The target is an amidinotransferase.

Target sequence: MTDNLYVDPNALPPLDSFSRRSRDESVLFTTPTHFSVDYEINPYMVSGVDSSTANQQWHDLVSRYEDLADVSIMDVDAVWDDLSEVEVAPPGELPDITFCSNHALSLPDRDGFLLAQMATEERHDEPAYFKQWCTNRDIPTEQLRTDVPFEGCGDARWHPGRRLLWGGYGPRTDLEAYREIADRYDVGVVPLELTDDSYYHLDVCFSAIDEQTAVVCPDAFTDAGRKKLDTLFETLIEVSPEAAQDHFACNCHSLSGDVVVIEESNHQTIHALESHGYETLHVSTDEFMKAGGSVACMAFPY

Starting minibinder sequence: GFRDFDLSDRDIVEFINALQREYDDDARGRSGGRRSRAGRAREDLFFSELYALFIFLLEARRAARAARRRRDDDDDDH

Structure prediction before any mutation:
Amino acid sequence: MTDNLYVDPNALPPLDSFSRRSRDESVLFTTPTHFSVDYEINPYMVSGVDSSTANQQWHDLVSRYEDLADVSIMDVDAVWDDLSEVEVAPPGELPDITFCSNHALSLPDRDGFLLAQMATEERHDEPAYFKQWCTNRDIPTEQLRTDVPFEGCGDARWHPGRRLLWGGYGPRTDLEAYREIADRYDVGVVPLELTDDSYYHLDVCFSAIDEQTAVVCPDAFTDAGRKKLDTLFETLIEVSPEAAQDHFACNCHSLSGDVVVIEESNHQTIHALESHGYETLHVSTDEFMKAGGSVACMAFPY
Amino acid sequence: GFRDFDLSDRDIVEFINALQREYDDDARGRSGGRRSRAGRAREDLFFSELYALFIFLLEARRAARAARRRRDDDDDDH
């Protein structure tokens, strides 16, 4: 059996050798009912969230997706009512749960989810809420056999249209998680080492727009990682460290590849996307960026 | 009728924002504010109810849109 974990950038097969996987059609949002900055587990966290403004931004973001996707919403307080007899933290102790892209990864065959195993103690109980949301809908969930950190779709991103997974590792996901995923599900995985705590998840420095094009911050990756990206994408829209870190330029998202949802201060990245033929949809997420997350962190595609 | 319910995304968000503004105006008039445990709990309850309402409005609109599509597909009597 050929090893499906492509550590060596010189051993990547051509993209068309990977079988097809349909694009995501759904997006999950999680209510920011208890959102605040109560701790510092990434370098962007600052206090002073305005709850009213954050709630307006969240409602606007969700409503903009209604025309782009099948939108689902996890109401954290409703899920808690089903979890009240389980030993998990109540929603008031989970202010980051609104960043639901970290809770799981959609399986290759779309027949369930692989649950996250959070790297930080502050977020450890969040995947239990997502598991309950799935249980309420008769959606199967699985868990890694290996007891290592794996922070879900924040670090693990499907190549659009292909049975191929991009896997960020270092700060929040262990490379061993991807070894299990590659072997257990018989899928190609391209691991990308994240070089700095500023790029604590892959979705802070990478967004696959469609099969051919990605938005990337090259500063986040090693020479090997940059070569892997160049090999498997025809077009890389490159952004500066300032754009990625100060504006979350790479934390944009496109479900279909036709429209890219992006935070509105990203003027240069918006221009670059439009010059490559993409429509852009601009949103405000600045209250959530105080906690280190933007569009892709909040909009969990599946 | 209910089947003709078709609020735009802007209409739904504006309605939600108007409710939030009324809550914020009331909160400014209250002693103790949001910083106390009681104030934080009251704020959390308000937002919990607001999100439940938002979800309800989205689902009602989806149902109304689905009903219109079924009429368009099945309506050969016009």

None of these binders was made or assayed, so every structure and every effect on binding is a prediction.

The first round swapped L50Y in the binder's second helix, for a predicted loss. The leucine had only grazed the target's H59, whereas the tyrosine hydrogen-bonded to it, and the binder's R40 gained a salt bridge to the target's D38. These added contacts did not explain the result, and the starting design remained the reference.

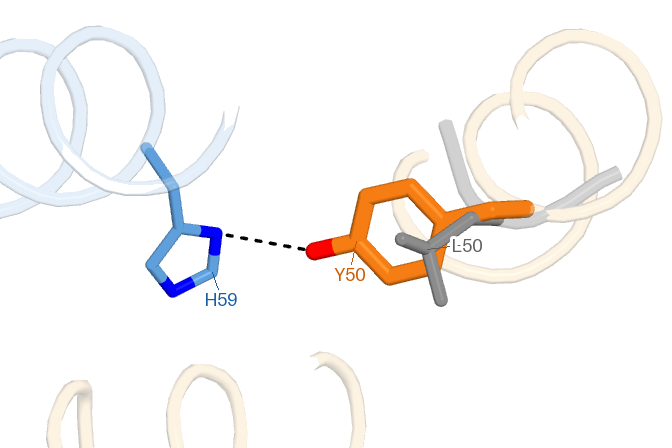
L50Y beside H59, with the old side chain in gray, the new one in orange and the target's residues in blue. Throughout, dashed lines are the polar contacts of just the one model drawn; the text counts only contacts that most of the models share.

D24Q, in the first helix, brought a large predicted loss. The aspartate had hydrogen-bonded to the target's S52, and with glutamine the binder could not be placed reliably. A short, charged acceptor may have suited that serine's hydroxyl better than a longer, neutral amide.

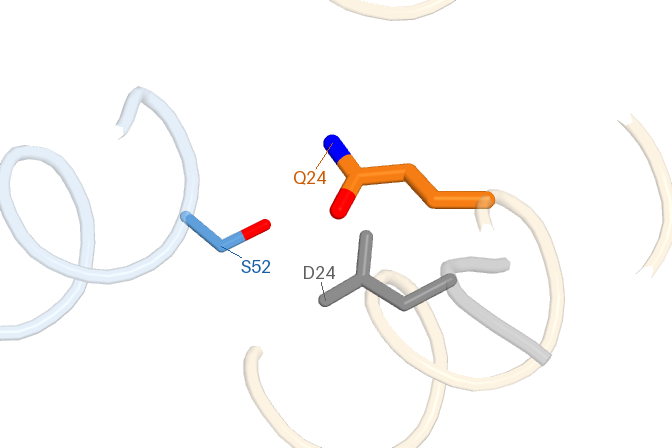
D24Q near the target's S52, with the variant laid onto the reference pose.

The next swap, I55M in the second helix, also gave a large predicted loss. Isoleucine had rested against the target's I73 and D75, while the methionine variant had no dependable binding arrangement. Both side chains are hydrophobic, so the compact, branched shape was probably what mattered.

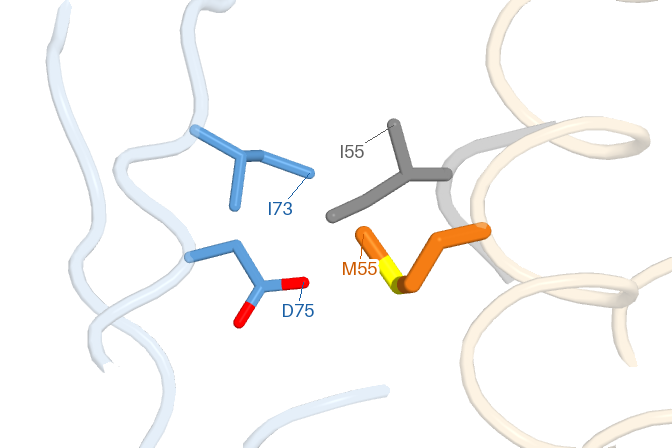
I55M overlaid on the reference pose, with the target's I73 and D75.

Pairing R40G with A52V in the second helix led to a predicted loss. Glycine gave up the arginine's hydrogen bond to the backbone of the target's H34, and valine, like alanine, only brushed the target's D75. The binder's I55 lost its contact with D75, although its R35 gained a salt bridge to the target's D50. The missing bond or glycine's weak helix preference could have contributed, but neither swap was tried alone.

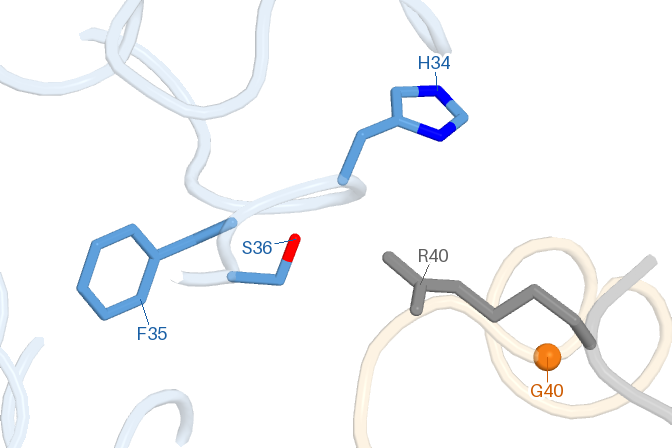
R40G beside the target's H34, F35 and S36.

F47V and R61W, both in the second helix, together produced a large predicted loss. The phenylalanine had lain against the target's S51 and N55, and the arginine had lightly touched its E66. The variant's placement was too uncertain to show new contacts, and the cost could not be divided between the swaps.

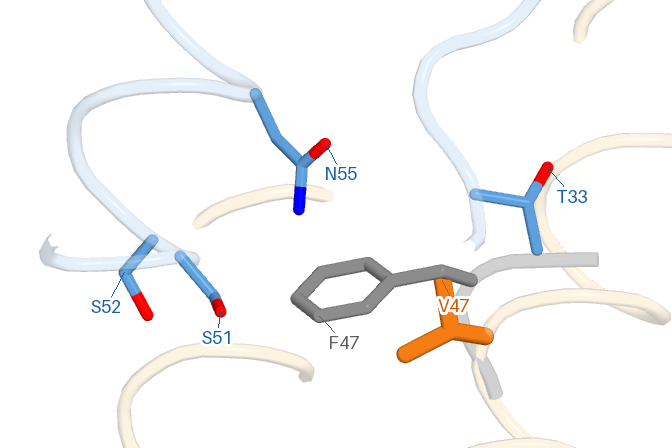
F47V superposed on the reference pose, near the target's T33, S51, S52 and N55.

A predicted gain came from R21N in the first helix combined with D74P in a loop near the binder's end. Neither original residue had held a steady contact with the target. The asparagine just reached the target's Q56, a plausible partner for another amide, while the proline made no lasting contact. Such small changes left the cause unclear, and both swaps entered the new reference.

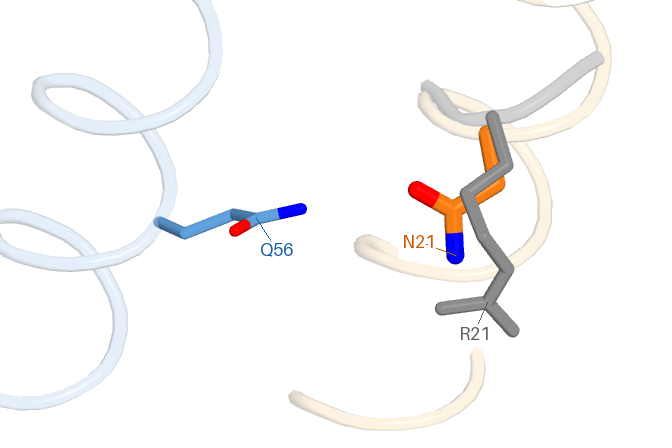
R21N next to the target's Q56.

On that background, F47L gave a predicted gain. Where phenylalanine had pressed against the target's S51 and N55, leucine only skimmed those residues and T33. The binder's Q20 also lost its hydrogen bond to the backbone of the target's S52. The contacts offered no clear explanation, though a smaller, helix-friendly side chain may have sat more easily against this polar patch. L47 was carried forward.

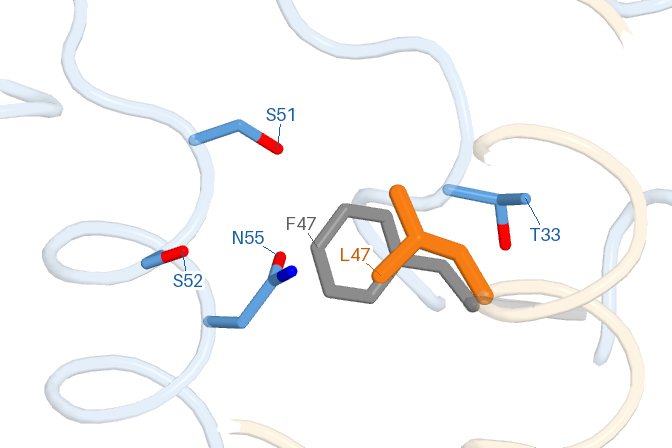
F47L among the target's T33, S51, S52 and N55.

The second-helix swaps A52I and L58H resulted in a large predicted loss. Isoleucine remained at the fringe of the target's D75. Histidine kept the leucine's contact with the target's E66 and added a hydrogen bond to it, but the binder's R61 lost the salt bridge it had by then formed with E66. Histidine may have competed for that carboxylate, although extra bulk at binder position 52 could also have been responsible.

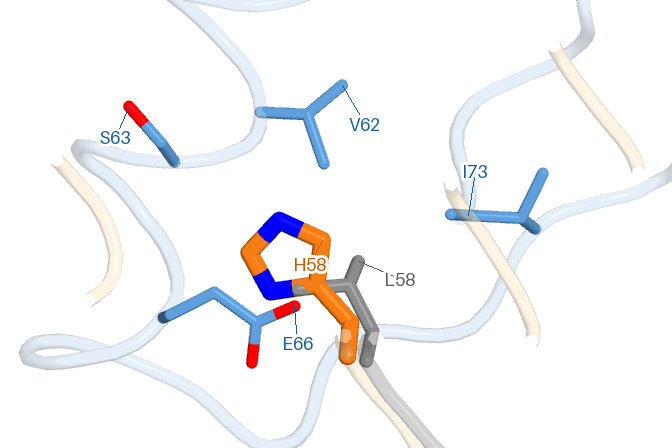
L58H with the target's V62, S63, E66 and I73.

With Q20I in the first helix, the outcome was a predicted loss. Isoleucine extended the glutamine's contact with the target's S52 to N55 and Q56. Elsewhere, the binder's R34, L47 and L50 gained contacts, but its S48 lost a hydrogen bond to the target's D77, and its Y51 and I55 drew away from the target's N55 and D75. A hydrophobic group on this polar surface may have shifted the fit unfavorably.

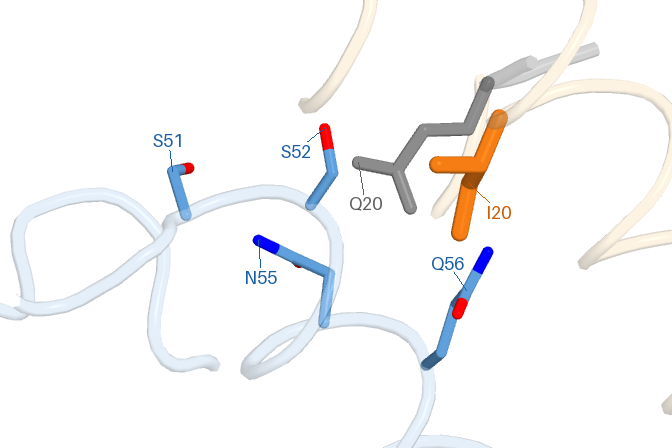
Q20I facing the target's S51, S52, N55 and Q56.

D9R, early in the first helix, caused a large predicted loss. The aspartate had sat against the target's S63 and E66, close to the like charge of D67. Reversing the charge might seem helpful there, yet the arginine variant found no trustworthy placement, and the old contacts did not reveal why.

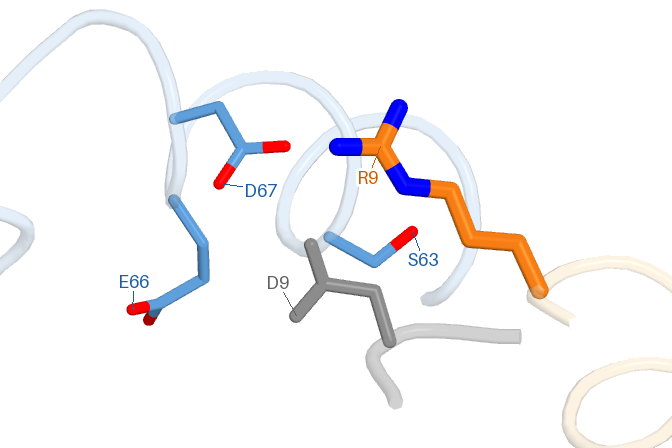
D9R laid onto the reference pose, beside the target's S63, E66 and D67.

Another round at binder position 20, Q20F, ended in a predicted loss. The ring covered the target's S51 and N55 as well as S52, but the binder's D24 lost its hydrogen bond to S52. As with isoleucine, broader nonpolar contact came at the expense of a polar bond elsewhere, suggesting that glutamine suited this surface better.

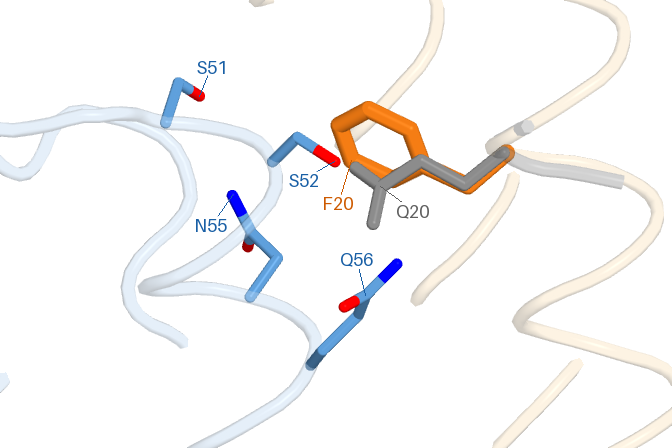
Q20F against the target's S51, S52, N55 and Q56.

V13S, also in the first helix, registered a predicted loss. Valine had leaned on the target's H59, whereas serine hydrogen-bonded to its D60. The binder's N17 bonded to D60 too, and its R10 came near the like-charged R64 of the target. The new bonds apparently did not repay the lost packing and possible repulsion.

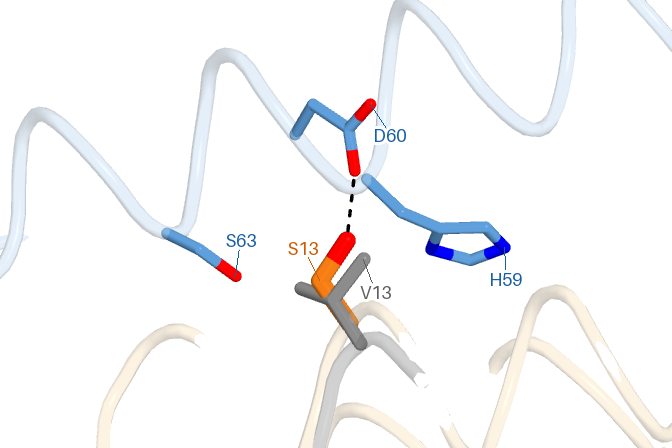
V13S near the target's H59, D60 and S63.

Swapping Y51N in the second helix yielded a predicted gain. Tyrosine had spread across the target's T31, P32, T33, N55, W58 and H59, with a hydrogen bond to N55. The much smaller asparagine hydrogen-bonded to T33, N55 and H59. The binder's Q20 regained its bond to the target's S52 backbone and its L47 settled against N55, while its E43 and F54 lost contacts with the target's S51 and I73, respectively. An amide both donates and accepts hydrogen bonds, which likely suited this polar cluster. This variant became the reference.

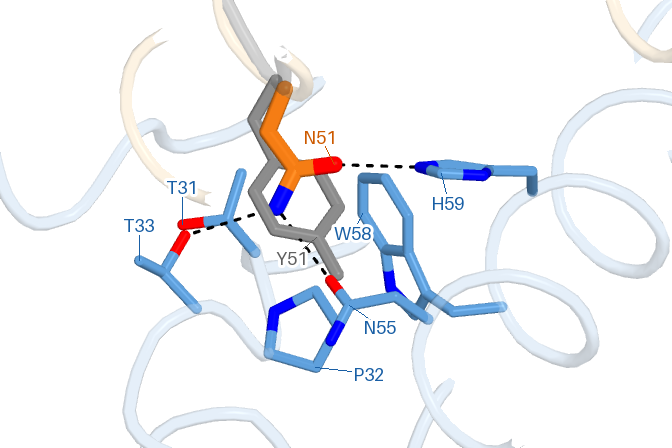
Y51N amid the target's T31, P32, T33, N55, W58 and H59.

D9K with N17S, both in the first helix, left predicted binding essentially unchanged. Lysine kept the aspartate's contacts, formed a salt bridge with the target's D67 and hydrogen-bonded to its S63 backbone. Serine replaced the asparagine's packing against the target's Q56 with a hydrogen bond. The swaps may have offset each other, or exposed polar bonds may have offered little advantage over water. Neither was kept, but the round suggested that positive charge alone had not caused the D9R loss.

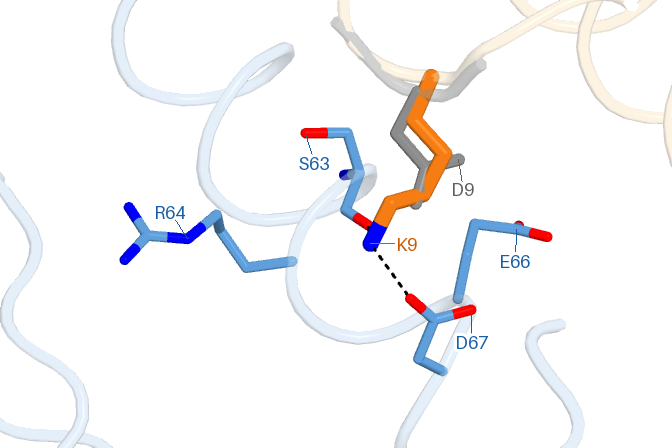
D9K with the target's S63, R64, E66 and D67.

N51T incurred a large predicted loss. Threonine touched the target's T31 and W58 but made none of the asparagine's hydrogen bonds to T33, N55 and H59. Being small and polar was evidently not enough. Tyrosine and asparagine had both bonded to N55, which threonine's short side chain may have been unable to reach.

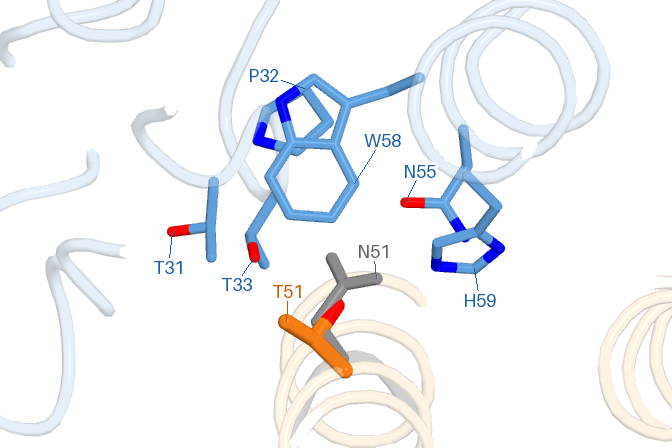
N51T surrounded by the target's T31, P32, T33, N55, W58 and H59.

For F54H in the second helix, the result was a predicted loss. Phenylalanine had nestled against the target's W58, H59 and V62. Histidine kept only H59, adding a hydrogen bond to it, and the binder's Q20 gained a bond to the target's N55. The smaller, more polar ring probably covered this hydrophobic patch less well.

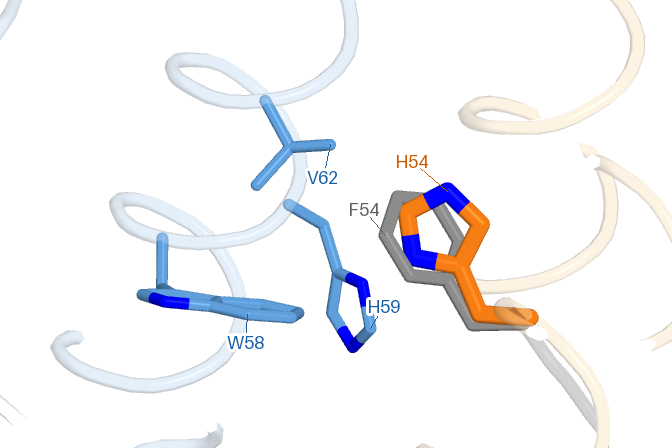
F54H beside the target's W58, H59 and V62.

F54W together with R61E likewise gave a predicted loss. Tryptophan retained the target's W58 and H59 but not V62, and glutamate forfeited the arginine's salt bridge to the target's E66. The binder's D9 and L58 also lost contact with the target's S63 and E66, respectively, while its Q20 bonded to the target's N55. Either the larger ring or the reversed charge could have been to blame.

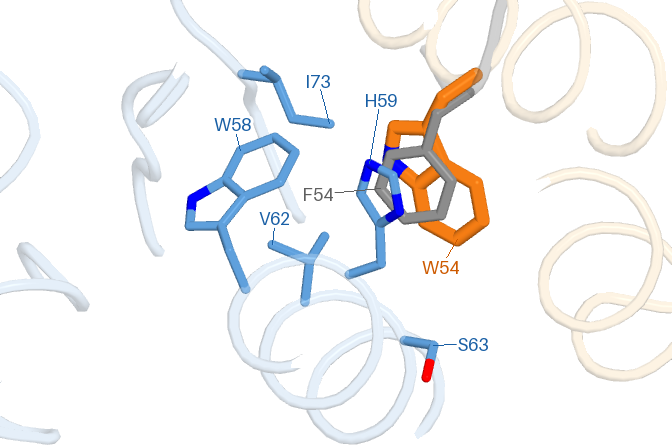
F54W with the target's W58, H59, V62, S63 and I73.

The best design was the reference that carried R21N, F47L, Y51N and D74P. It showed a large predicted gain over the start and a confidently modelled interface, in which the binder's N21 hydrogen-bonded to the target's Q56.

Final sequence: GFRDFDLSDRDIVEFINALQNEYDDDARGRSGGRRSRAGRAREDLFLSELNALFIFLLEARRAARAARRRRDDPDDDH

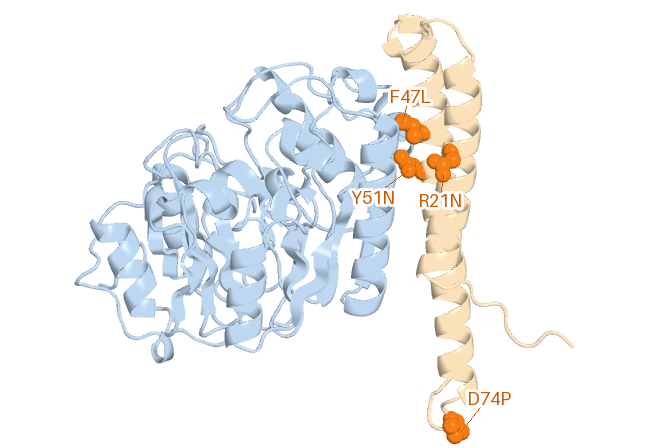
The final complex, with the target in pale blue, the binder in pale orange and the side chains that differ from the start as orange spheres.

For this target, the predictions favored a compact polar center flanked by well-fitted hydrophobic residues. On the binder's second helix, that meant asparagine at 51 bonding to the target's T33, N55 and H59, leucine at 47 beside it, phenylalanine at 54 against the target's W58, H59 and V62, and branched isoleucine at 55 against its I73 and D75. The binder's L58, R61 and R62 met the target's E66, the arginines supplying complementary charge. Its D44 and S48 bonded to the target's H34 and D77, although D44, S48 and R62 were never varied.

On the first helix, the predictions favored valine at 13 near the target's H59, and glutamine at 20 and aspartate at 24 for its S52. They disfavored hydrophobic residues at binder position 20, glutamine at 24, arginine at 9, threonine at 51 and methionine at 55. They also argued against trading hydrophobic packing at 13 or 54 for a hydrogen bond, since added contacts alone were a poor guide to predicted binding.